The target is an RGS domain-containing protein from Rhabditomorpha.

Target sequence: MVHYRPSYEIVYGWSQSFDNLMKNRIGQKYFAEFLKGEYSDENILFWQACEELKREKNSEKIEEKARIIYEDFISILSPKEVSLDSRVREIVNSNMSRPSASTFDEAQNQIYTLMQRDSYPRFLASTLYKNMIGNHGMLEEV

Starting minibinder sequence: SREEAIEITKKLIELLERKLFKQHRYHKYLVRRNDPDAEEAKEKIKMIITIIEILKEILSALQ

All structures and binding effects described here are predicted by computation, and none is measured in the laboratory.

The first step makes the binder replacements Y26L and E40L, and predicted affinity stands far below that of the starting design. Beforehand, Y26 on helix 1 rests against target S83 and L114, while E40 on helix 2 hydrogen-bonds to the side chain and backbone of target S86. The variant cannot be placed reliably on the target. Leucine supplies neither a ring nor a polar tip, and either loss could be responsible. The starting sequence remains the working design.

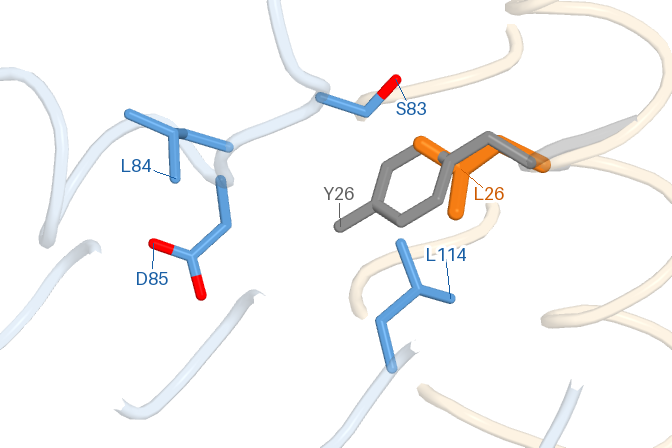
Y26L is laid onto the earlier pose beside target S83, L84, D85 and L114, with the old side chain gray, the new one orange and target residues blue. The close-ups each come from a single predicted structure, whose polar contacts are dashed; some don't hold up in repeat predictions, and the text doesn't count them.

The next replacement, L16F on helix 1, is predicted to render the binder stickier toward the target. L16 makes no lasting contact, whereas phenylalanine just reaches I76 and L77 in a target loop. The larger side chain plausibly covers some of this hydrophobic surface, although the contact is light. F16 enters the working design.

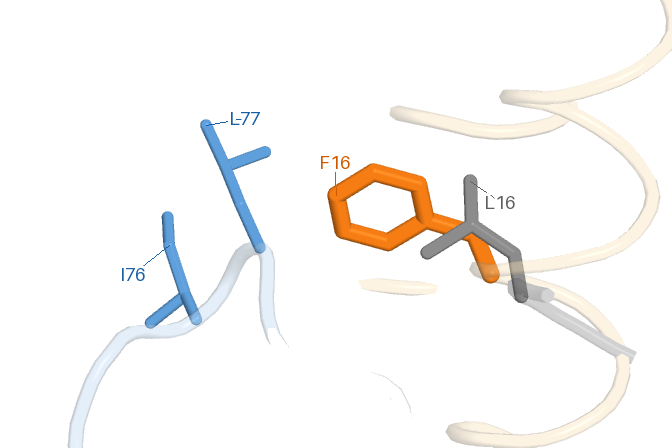
L16F is shown with target I76 and L77.

Judged against the working design, the Y29F variant's modelled hold on the target is looser. Both rings lie on helix 1 against target L114, R117 and D118, so the contacts do not explain the difference. The hydroxyl may simply suit such charged surroundings, and Y29 stays.

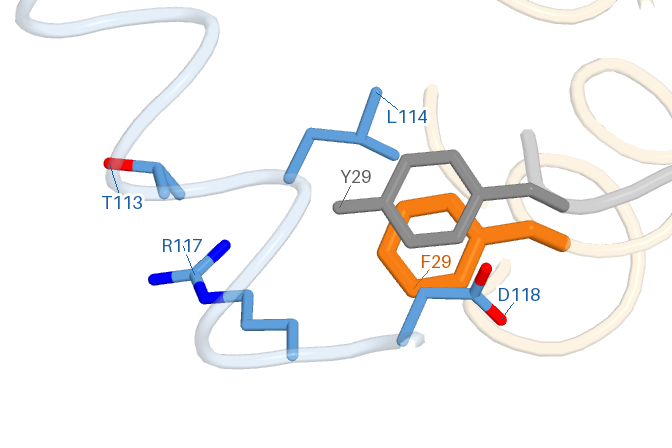
Y29F is shown with target T113, L114, R117 and D118.

Per the model, K22W with R25M probably impairs recognition of the target severely. On helix 1, K22 forms a salt bridge with target E42, and R25 hydrogen-bonds to the backbone of target E38 and Y39. With tryptophan and methionine, no dependable binding mode emerges. These largely nonpolar side chains presumably cannot stand in for the polar contacts, and neither is kept.

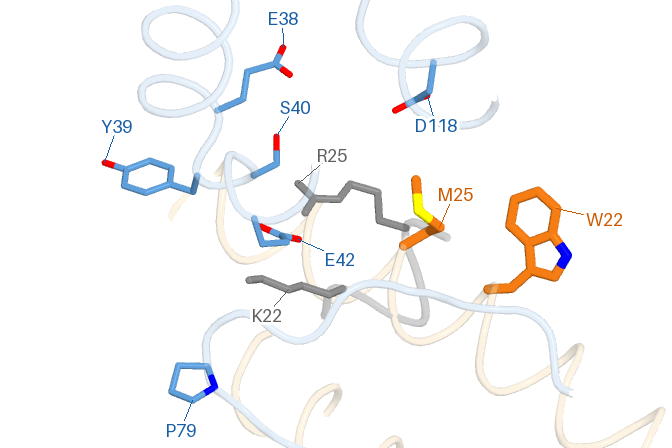
K22W and R25M appear with target E38, Y39, E42 and P79.

The model suggests that Y26N with D37Y leaves affinity far lower than before. In the working design, Y26 lies against target S83, and D37 on helix 2 touches target D85 despite their shared charge. The variant's position on the target is uncertain. Asparagine may be too small and polar, or the new tyrosine too bulky, and the pair is set aside.

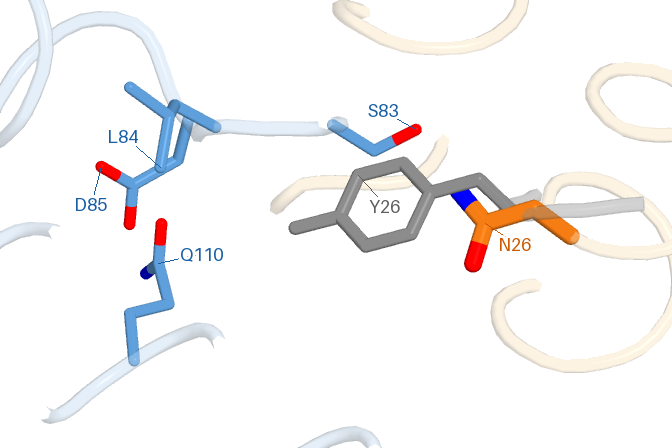
Y26N appears with target S83, L84, D85 and Q110.

Evaluating K22A with D37P suggests much poorer predicted binding, with no well-defined complex. Alanine cannot preserve the salt bridge from binder K22 to target E42. Proline removes the negative charge beside target D85 but may disturb helix 2. Either effect could account for the result, and the working design is unchanged.

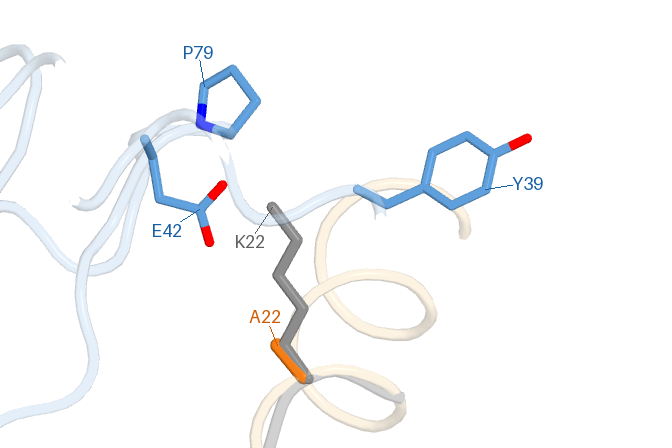
K22A is laid onto the earlier pose near target Y39, E42 and P79.

Computed affinity after K22H and R33Q stands far below that of the working design. Glutamine removes a positive charge on helix 1 that lies against target R117, while histidine, shorter than lysine and mostly neutral, is a poor partner for target E42. The variant has no trustworthy placement and is dropped. Its resemblance to the other K22 variants suggests that the salt bridge matters, although each carries a second replacement.

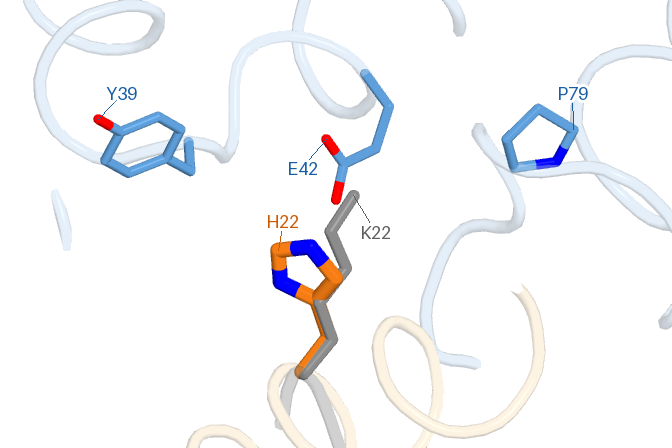
K22H is superimposed on the earlier pose with target Y39, E42 and P79.

Together, K28A and R33E render the binder stickier toward the target in the prediction. Position 28 on helix 1 has no persistent target contact as either residue. At position 33, arginine confronts the like charge of target R117, whereas glutamate forms a salt bridge with it. Turning repulsion into attraction is the likelier explanation, though alanine may also help by favoring the helix. Both replacements are carried forward.

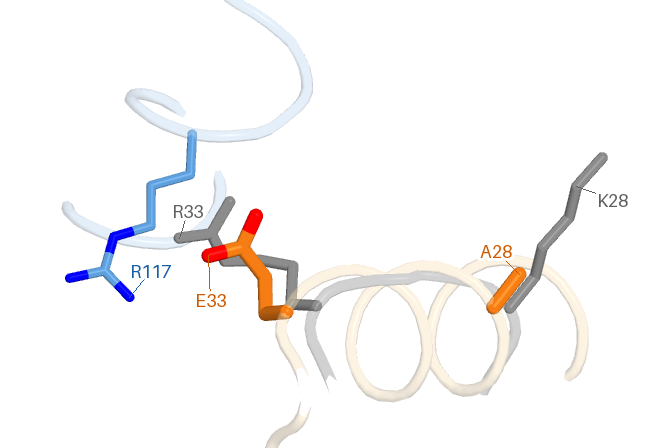
R33E and K28A are shown with target R117.

Against this working design, the K19Y variant's predicted hold is much looser. K19 on helix 1 hydrogen-bonds to the backbone of target I76 and S78 and pairs with the charge of target E81. Tyrosine instead leans on target L77 and E81 and hydrogen-bonds to the latter. Contacts also shift along the helix: binder F21 meets target Y39, while binder R25 loses its bond to that residue's backbone. The loop appears to prefer a charged amine that can serve backbone and carboxylate at once, and K19 is retained.

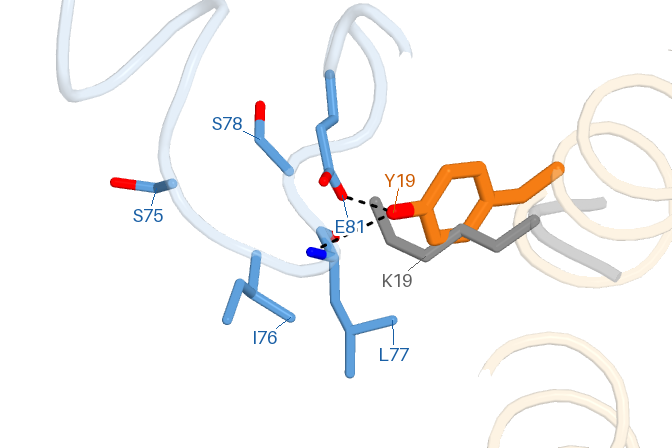
K19Y is shown with target S75, I76, L77, S78 and E81.

According to the model, F16Y with Y26K probably does great harm to recognition of the target. Binder F16 and Y26 sit against target I76 and S83, respectively, but the variant's contacts cannot be assigned with confidence. A hydroxyl beside isoleucine and a charge in place of a packed ring could each be costly. Neither replacement is adopted.

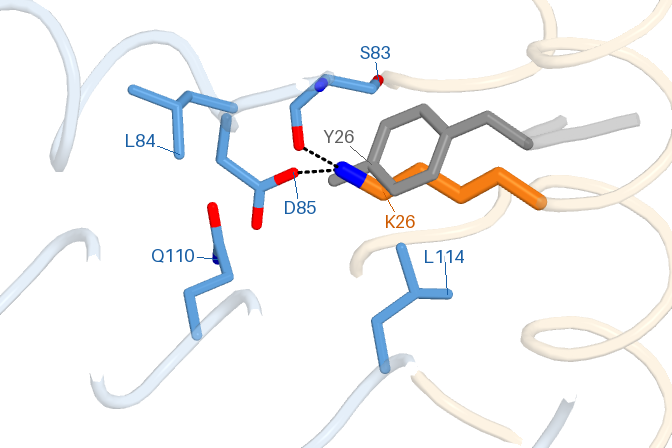
Y26K appears among target S83, L84, D85, Q110 and L114.

The model indicates that F16L with Y26F leaves affinity lower than before. The return to leucine gives up the contact with target I76, while F26 meets target S83 just as tyrosine does. Given the earlier result for L16F, the reversal may be enough to explain the decline, leaving the value of the Y26 hydroxyl unresolved. The working design keeps F16 and Y26.

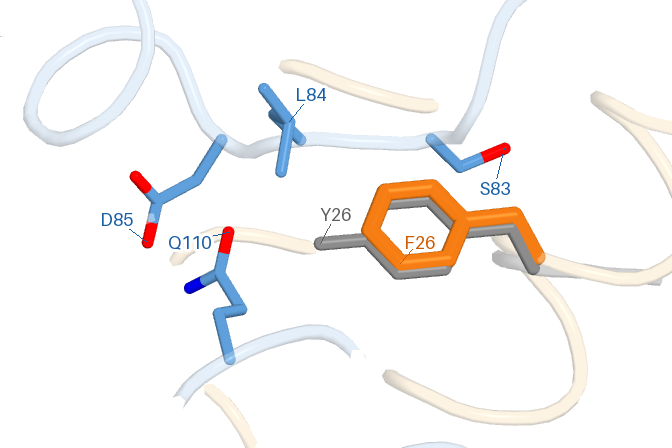
Y26F appears beside target S83, L84, D85 and Q110.

Modelling R18G with Y26I suggests essentially unchanged binding. Position 18 on helix 1 has no regular target partner before or after. Isoleucine maintains the contact with target S83 and adds target L114; elsewhere, binder K19 settles against target I76 and binder D37 ceases to pack against target D85. A branched hydrophobic side chain thus seems acceptable at position 26, at least alongside G18. The pair is not carried forward.

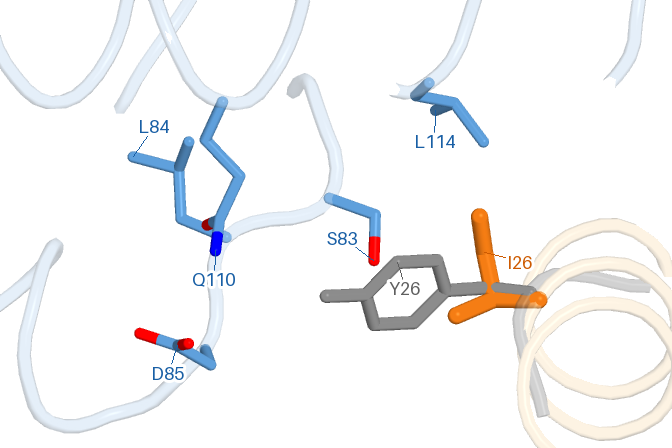
Y26I is shown with target S83, L84, D85, Q110 and L114.

Expected affinity after F16M and R25E stands below that of the working design. M16 loses the packing against target I76, and E25 loses the hydrogen bonds to the backbone of target E38 and Y39, consistent with a carboxylate's inability to donate to carbonyls. Binder K22 picks up a bond to the backbone of target Y39, apparently without making up the difference. Both replacements are discarded.

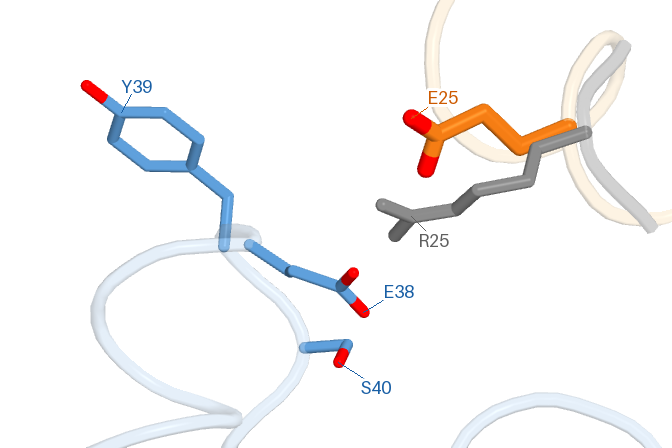
R25E is shown near target E38, Y39 and S40.

On its own, Y26E is predicted to render the binder far less sticky toward the target. The ring that lies against target S83 is gone, and no convincing bound arrangement is found. Glutamate would bring a negative charge near target D85 while offering little nonpolar surface, which may explain the loss. Y26 remains.

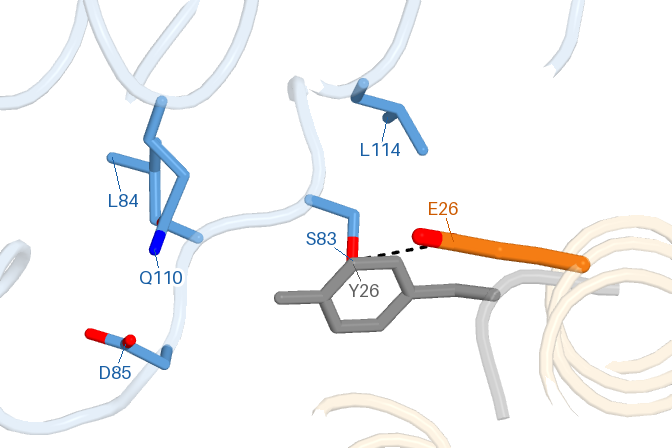
Y26E is drawn with target S83, L84, D85, Q110 and L114.

Compared with the working design, the variant bearing D37A and K44R on helix 2 has a firmer computed hold. Alanine only grazes target D85 and removes the like charge that aspartate places beside it. R44, like the lysine before it, forms a salt bridge with target E81 while lying near target R89. Binder Y26 gains packing against target L84 and a hydrogen bond to the backbone of target D85, and binder K19 closes on target I76, although binder Y29 slips away from target R117. Relief of repulsion may allow a closer fit, but the replacements are not tested separately. Both join the working design.

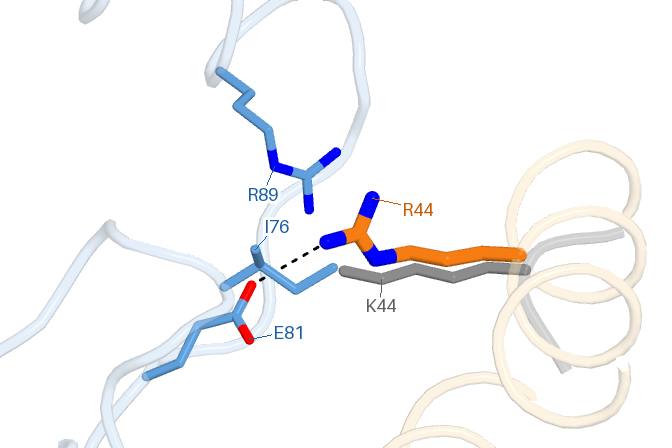
K44R is drawn with target I76, E81 and R89.

Per the model, Y26R probably impairs recognition of the target greatly. Arginine preserves the packing against target S83 and L84, trades the backbone hydrogen bond at target D85 for one at S83, and adds a salt bridge with D85. Binder D35 also comes close to that same acidic residue. These contacts do not readily explain so large a loss, though confining a flexible, charged side chain here may be costly. Tyrosine is kept.

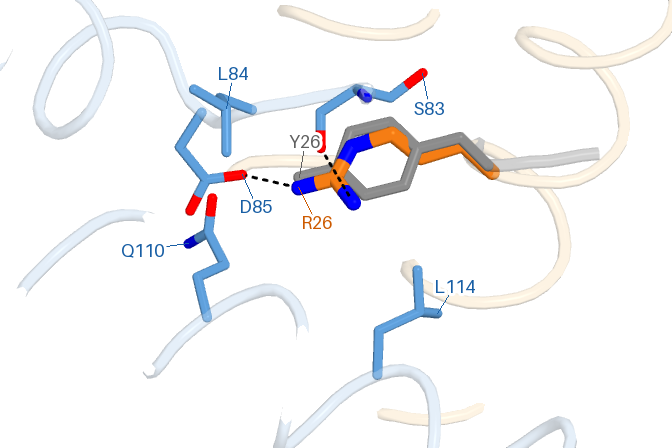
Y26R is drawn among target S83, L84, D85, Q110 and L114.

The best design overall carries L16F, K28A, R33E, D37A and K44R, and it is predicted to bind far better than the starting design, through a confidently modelled interface.

Final sequence: SREEAIEITKKLIELFERKLFKQHRYHAYLVRENDPAAEEAKERIKMIITIIEILKEILSALQ

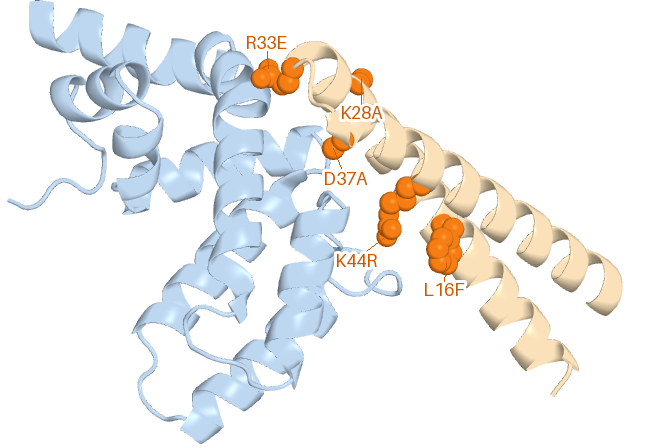
The final complex shows the target in pale blue and the binder in pale orange, with side chains that differ from the start as orange spheres.

The predictions favor a binder whose first helix carries most of the interface. Against the target loop containing I76, L77 and P79, they favor hydrophobic side chains, with L15 present throughout and phenylalanine preferred to leucine at position 16. Basic residues supply the neighboring polar contacts: K19 for that loop's backbone and target E81, K22 for target E42, and R25 for the backbone of target E38 and Y39. The evidence for K22 and R25 comes only from paired replacements.

Binder position 26 appears to need a sizeable uncharged side chain against target S83 and L84, with tyrosine retained and isoleucine apparently tolerated, while position 29 does better with tyrosine than phenylalanine against target L114 and D118. Farther along, the favored design matches charges, setting R32 against target D118, E33 against target R117 and R44 against target E81, and it keeps E40 hydrogen-bonded to target S86. The predictions argue against a charge at binder position 26, against giving up the basic residues at 19, 22 and 25, and, more tentatively, against like charges at 33 and 37 facing target R117 and D85.